Engineer: The target is UPF0297 protein BH1268: MSSMDNTMKFNVNEEPVSVDVQEVLMSVYEALEEKGYNPINQIVGYLLSGDPAYIPRHKDARTLIRKLERDELIEELVKSYLSQHRKSLE

The starting nanobody is: ELQLVESGGGLVQAGGSLTVSCAASGFTVSSVRMHWSRQAPGKERELVATIDSSGSTKYADTVKGRFTISRDNAKNTLYLQMNSLKPEDTAMYYCARIDDYNVDNEYWGQGTQVTVSG

Backbone model:
Amino acid sequence: MSSMDNTMKFNVNEEPVSVDVQEVLMSVYEALEEKGYNPINQIVGYLLSGDPAYIPRHKDARTLIRKLERDELIEELVKSYLSQHRKSLE
Amino acid sequence: ELQLVESGGGLVQAGGSLTVSCAASGFTVSSVRMHWSRQAPGKERELVATIDSSGSTKYADTVKGRFTISRDNAKNTLYLQMNSLKPEDTAMYYCARIDDYNVDNEYWGQGTQVTVSG
Repeated sequence: MSSMDNTMKFNVNEEPVSVDVQEVLMSVYEALEEKGYNPINQIVGYLLSGDPAYIPRHKDARTLIRKLERDELIEELVKSYLSQHRKSLE
Repeated sequence: ELQLVESGGGLVQAGGSLTVSCAASGFTVSSVRMHWSRQAPGKERELVATIDSSGSTKYADTVKGRFTISRDNAKNTLYLQMNSLKPEDTAMYYCARIDDYNVDNEYWGQGTQVTVSG
């Protein structure tokens, strides 16, 4: 039985099907630290205001964090926090 | 108008000390975050030290323990005390006013040259 789906994407990329929130936030955190900002304060300022001017252009951090909708980002943060503090399977 | 004027640079022997100053006008240095950065020939500008409006400071690892950032609110002036200077500290030193609400709104002085011989 041969696989037929694996040839459809030999080049790609392009649709950001799913942006990894953890990778984006860690990259943004590092960029903020390197520029001397308090990373938590700046990320929170961005989440509350929607103003990308809280995030520097250094290492493309502004572009990276803008690839996420803010409500999706907040949702993932809430899920991640709750998942880490529950011992149940769901 | 906003102005930042650095001064106090000069030639100093390795192991020596030097204080550079940044006189500010048009804003209050204690109300914003301020940086010292430096740029050696052929290198990118790098952050040296920062002080925020609460007085909290942060230093690059290469200068930690040797450099101290401070400010004098009565003179509206930012300082960088540099001790135990090394030849690799040779650079143009710039002060900057940073806006945490708009990180694109940096304002930089013209710089003062520090040269460490030896």

Analyst: Every verdict on binding here, like every structure, is computed rather than measured.

Engineer: The first step is N102G with V103P in the binder's CDR3, numbering sequentially along each chain. N102 rests on target A53, while V103 packs against target Y37, A53, Y54 and P56 and shares a backbone hydrogen bond with A53. Will the target be bound less tightly?

Analyst: Yes, far less tightly, by prediction, and no reliable pose emerges. Proline lacks a backbone NH and glycine adds flexibility, so either could unsettle the loop.

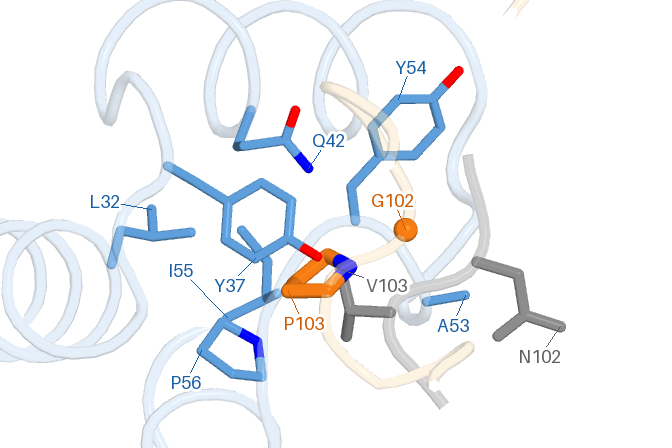
Binder N102G and V103P near target Y37, A53 and P56, with old side chains gray, new ones orange and target residues blue. In every panel, a dashed line is a polar contact in that particular model; the text counts only contacts that most of the models share.

Engineer: In the starting binder, I98 touches target Y37 and Y101 lies against target Y54. Is binding enhanced by I98L with Y101R?

Analyst: Yes, predicted binding is enhanced, making this the current lead. L98 reaches target G36 as well as Y37, while R101 only grazes target D51, A53 and Y54. Leucine's shape may fit better, though neither substitution is tested alone.

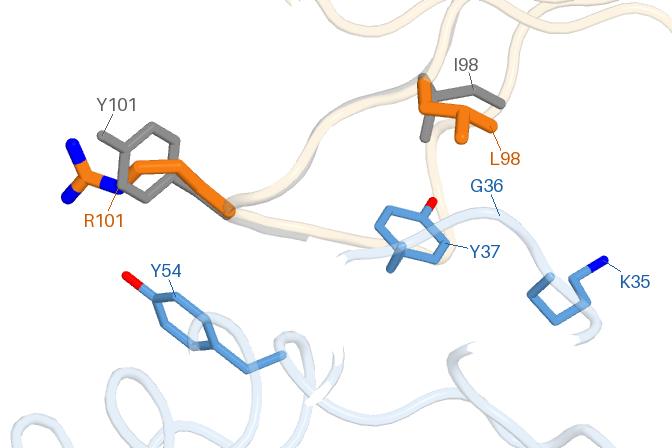
Binder I98L and Y101R with target G36, Y37 and Y54.

Engineer: Binder N102 and V103 still meet target A53. Is the N102D, V103P variant a stronger binder?

Analyst: No, it's predicted to be far weaker, with no dependable placement. Proline may again disturb the backbone pairing, but aspartate's charge could also contribute.

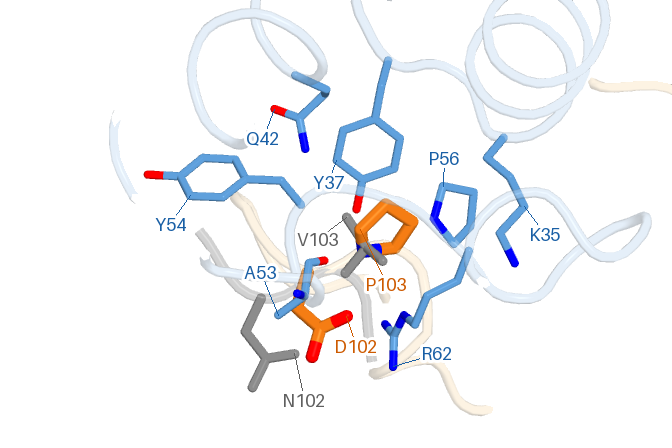
Binder N102D and V103P with target Y37, A53 and Y54.

Engineer: Binder V103 sits among target Y37, Y54 and P56, and E106 forms a salt bridge with target K35. Which direction does binding move with V103M and E106W?

Analyst: Sharply downward in the prediction, leaving the new contacts uncertain. Methionine may be too long for valine's niche, and tryptophan cannot supply the charge pair.

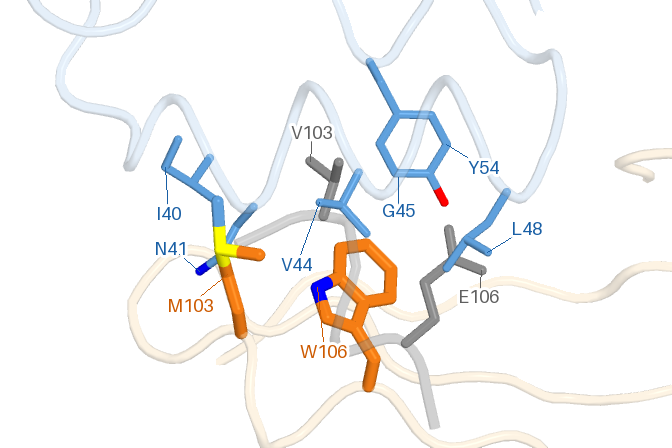
Binder V103M and E106W, old binder overlaid on the new pose, with target I40, N41 and Y54.

Engineer: Could V103Y with E106G, at that same niche and salt bridge, weaken the interaction?

Analyst: Yes, it's expected to weaken it greatly, and no pose is convincing. Tyrosine plausibly crowds the niche, while glycine gives up the attraction to target K35.

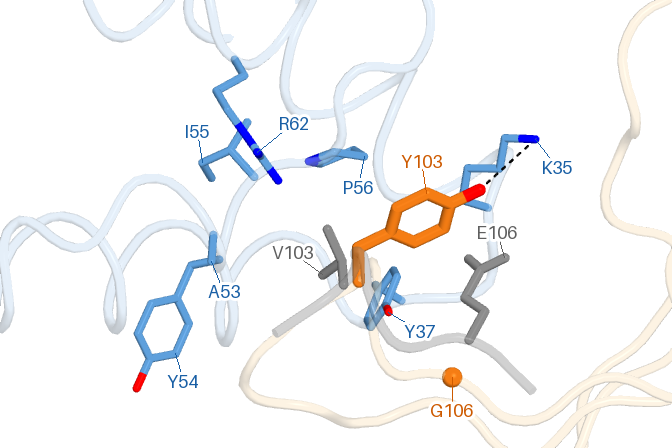
Binder V103Y and E106G with target K35, Y37 and P56.

Engineer: Binder L98 covers target G36 and Y37, and N102 touches target A53. What's the effect of L98I with N102G?

Analyst: Negative, and predicted to be strongly so. The binder has no settled position. Since the starting design accommodates I98, I suspect glycine loosens the loop, though this step doesn't isolate it.

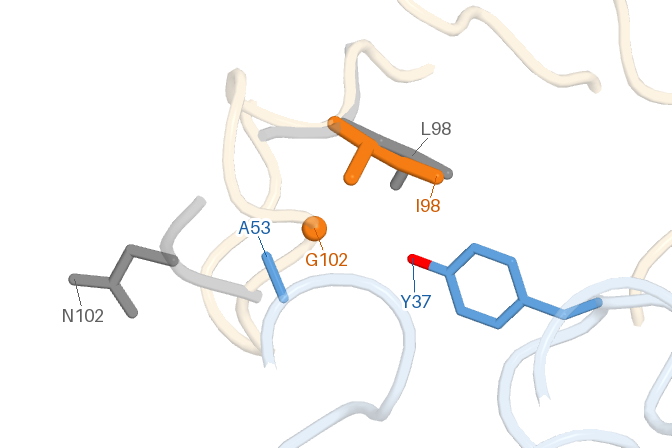
Binder L98I and N102G, old binder overlaid on the new pose, with target Y37 and A53.

Engineer: T50 in CDR2 contacts target G36, and binder D100 hydrogen-bonds through its backbone to target Q42. Will the target be held less tightly after T50A and D100N?

Analyst: Yes, less tightly, as modelled. N100 keeps that bond and binder R33 gains one to the G36 backbone, but A50 scarcely reaches G36. The reduced packing or the lost charge may be responsible.

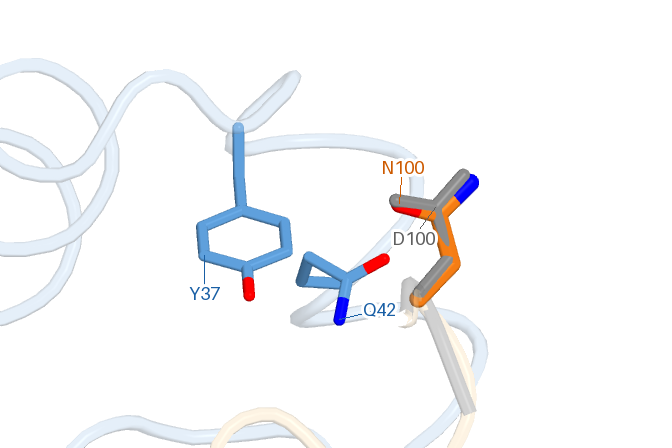
Binder D100N with target Y37 and Q42.

Engineer: Is binding enhanced by L98R with E106G, replacing the leucine on target G36 and Y37 and the glutamate paired with target K35?

Analyst: No, predicted binding is greatly diminished, without a trustworthy pose. Arginine would put charge on a nonpolar contact, and both substitutions make the loop more positive near a target lysine.

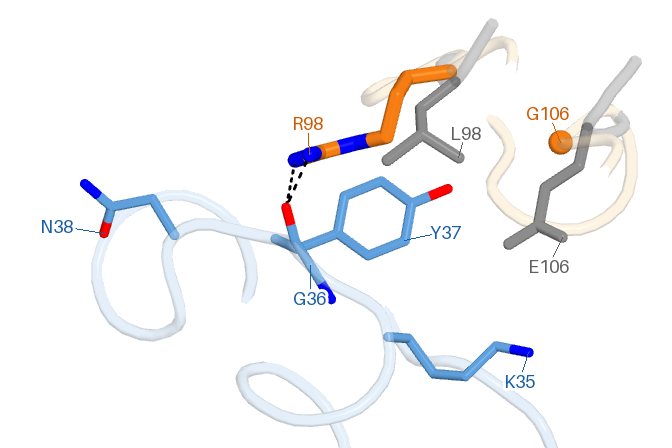
Binder L98R and E106G with target K35, G36 and Y37.

Engineer: In the current lead, R33 of CDR1 leans on target Y37, and L98 on target G36 and Y37. Does R33G with L98I make a stronger binder?

Analyst: No, a much weaker one, computationally. G33 has no lasting contact and I98 misses G36, although binder E106 gains a hydrogen bond to Y37. Thinner packing around these two target residues probably outweighs that gain.

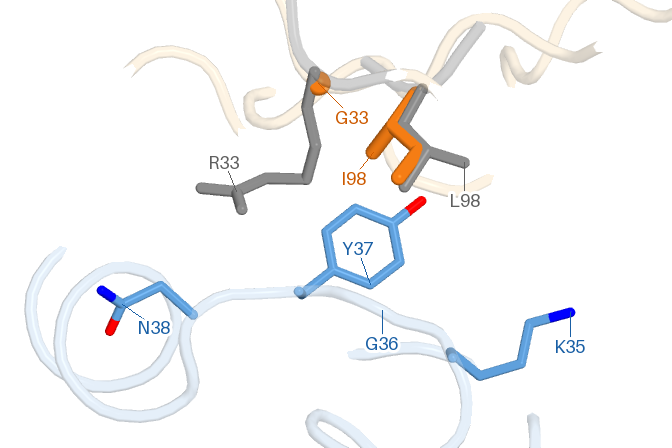
Binder R33G and L98I with target G36, Y37 and N38.

Engineer: Binder D100 has its backbone bond to target Q42, and R101 skims target D51, A53 and Y54. Which way does binding move with D100E and R101F?

Analyst: Upward, by prediction, so both join L98 in the current lead. E100 keeps the bond and adds packing against target Y37, F101 lies on Y54, and binder R33 hydrogen-bonds to the backbone of target G36. Glutamate's extra length and the pairing of aromatic rings may both help.

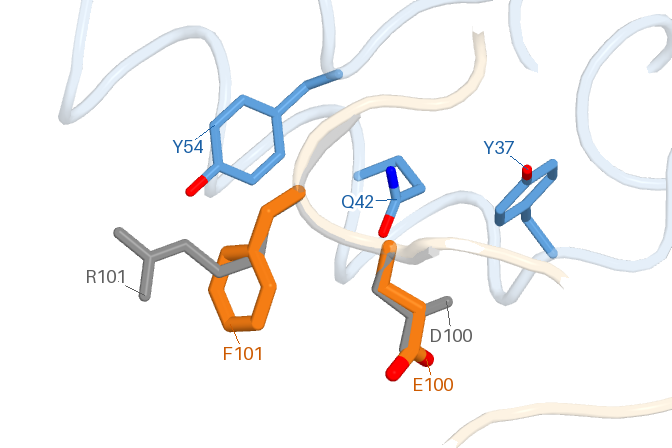
Binder D100E and R101F with target Y37, Q42 and Y54.

Engineer: Binder L98 remains on target G36 and Y37, and N102 on target A53. Could L98W with N102D weaken the interaction?

Analyst: Yes, the expected loss is large, and the contacts can't be assigned reliably. Tryptophan may be too bulky, and aspartate may sit poorly near target D51.

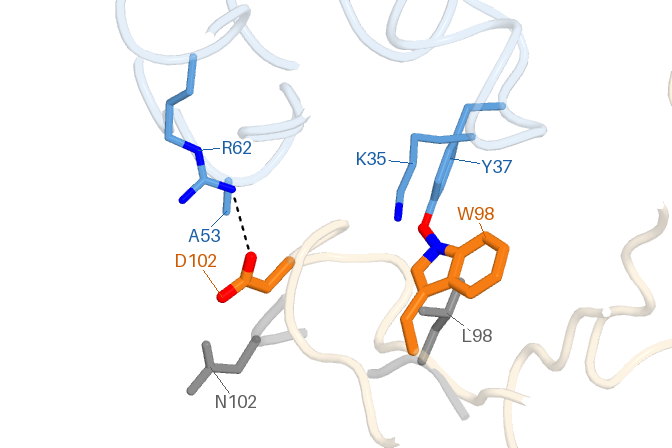
Binder L98W and N102D, old binder overlaid on the new pose, with target Y37 and A53.

Engineer: Binder R33 engages target G36 and Y37, and V103 touches target Y37, A53, Y54 and P56. What's the effect of R33Y with V103A?

Analyst: Negative, as predicted. Y33 packs against target Y37 and N38 and hydrogen-bonds to target N41. A103 keeps the backbone bond but stops packing on A53 and Y54. Binder D99 gains a backbone bond to Y37, while binder E100 loses its contact there. Alanine may underfill the niche, though R33Y could share the cost.

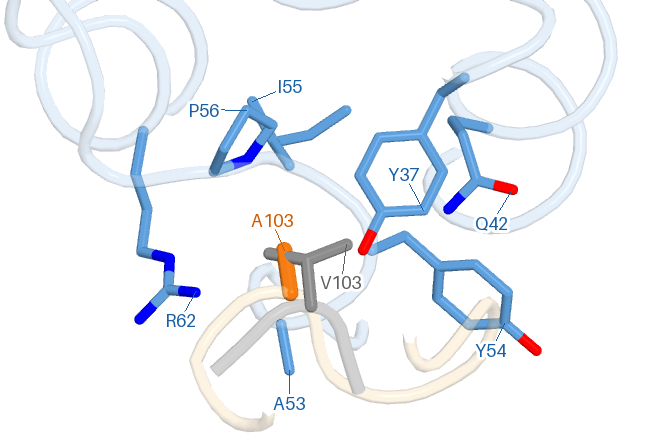
Binder V103A with target Y37, A53, Y54 and P56.

Engineer: H35 in CDR1 just brushes target K35, and binder N102 rests on target A53. Will the target be bound less tightly after H35W and N102M?

Analyst: Yes, far less tightly in the prediction, with no clear pose. The light histidine contact explains little; either larger side chain might distort the binding loops.

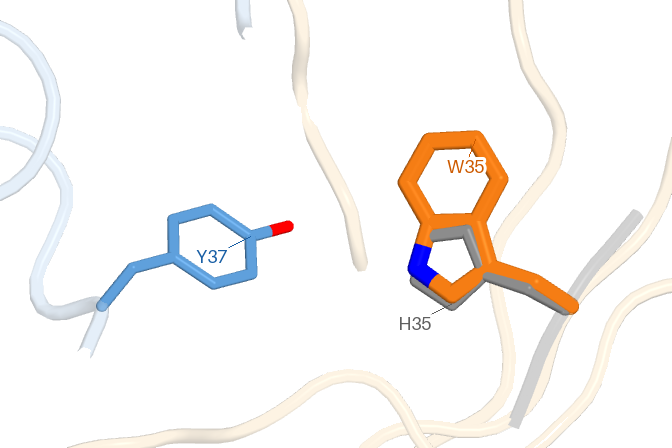
Binder H35W, old binder overlaid on the new pose, with target Y37.

Engineer: Binder R33 holds target G36 and Y37, and F101 meets target Y54. Is binding enhanced by R33E with F101I?

Analyst: No, modelled binding is heavily diminished, and the placement is uncertain. Glutamate can't donate arginine's hydrogen bond and isoleucine has no ring for Y54, so both could matter.

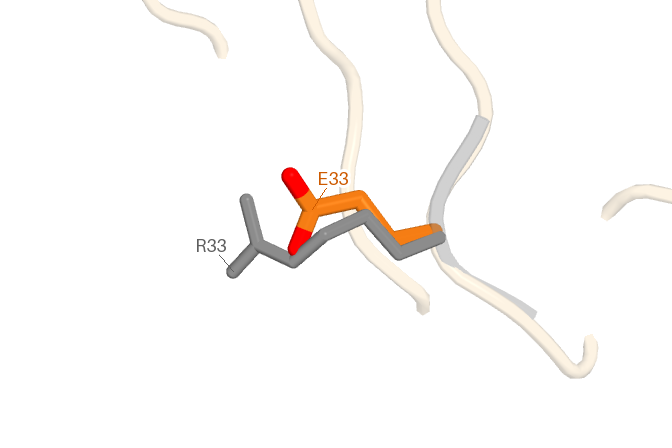
Binder R33E, with the old binder overlaid on the new pose.

Engineer: K58 in CDR2 forms a salt bridge with target E33, while binder R33 still holds target G36 and Y37. Is the R33S, K58H variant stronger?

Analyst: No, it's predicted to be weaker. Neither new residue keeps a consistent contact, probably because both are shorter and lack a dependable positive charge.

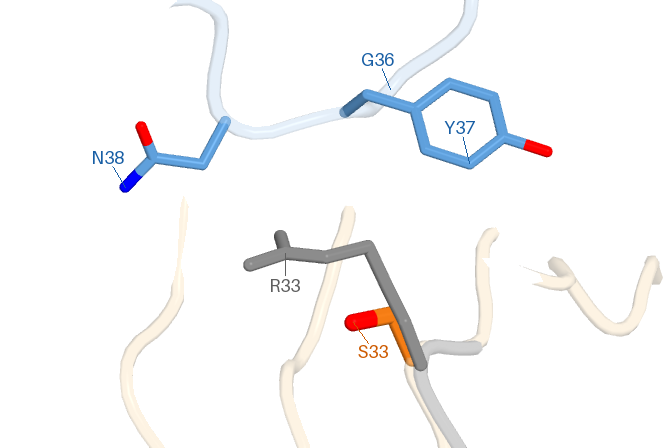
Binder R33S with target G36, Y37 and N38.

Engineer: Which direction does binding move with L98Y and N102W, replacing the leucine on target G36 and Y37 and the asparagine on target A53?

Analyst: Steeply downward, as computed, and no credible pose results. These closely packed positions may lack room for large rings.

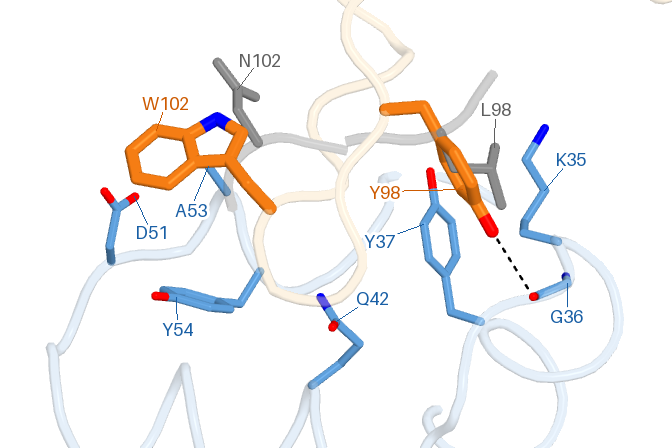
Binder L98Y and N102W with target G36, Y37 and A53.

Engineer: Which variant ranks highest overall?

Analyst: The one carrying I98L, D100E and Y101F relative to the start. Its predicted binding is far better than the starting design's, with moderate confidence in the interface. Its sequence is: ELQLVESGGGLVQAGGSLTVSCAASGFTVSSVRMHWSRQAPGKERELVATIDSSGSTKYADTVKGRFTISRDNAKNTLYLQMNSLKPEDTAMYYCARLDEFNVDNEYWGQGTQVTVSG

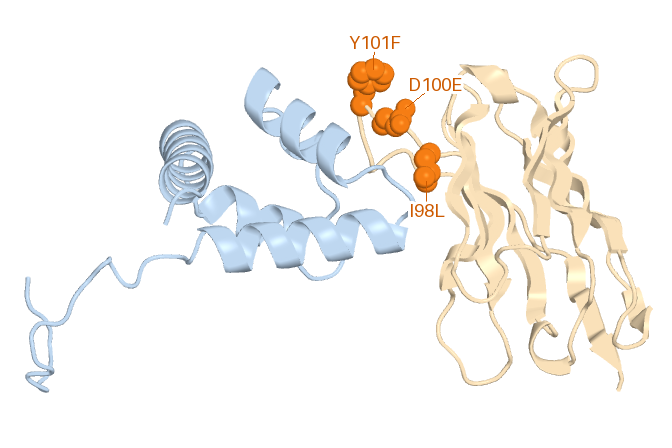
The whole final complex, target pale blue and binder pale orange, with the changed side chains L98, E100 and F101 as orange spheres.

Engineer: What does this target want from a binder?

Analyst: The predictions favor a CDR3 fitted closely around target G36, Y37, A53, Y54 and P56. That means leucine at binder position 98, glutamate at 100, an aromatic ring at 101, asparagine at 102 and a compact valine at 103, its backbone paired with target A53. Binder R33 adds a long hydrogen-bond donor at target G36, where binder L47 and T50 also pack. Salt bridges complete the site: binder K58 with target E33, binder D104 with target R57 and R62, and binder E106 with target K35.

They disfavor variants with bulky side chains at binder positions 98, 102 or 103, arginine at 98, glycine or aspartate at 102, proline or alanine at 103, or the loss of R33, K58 or E106. Because the substitutions all come in pairs, each single-position preference remains an inference.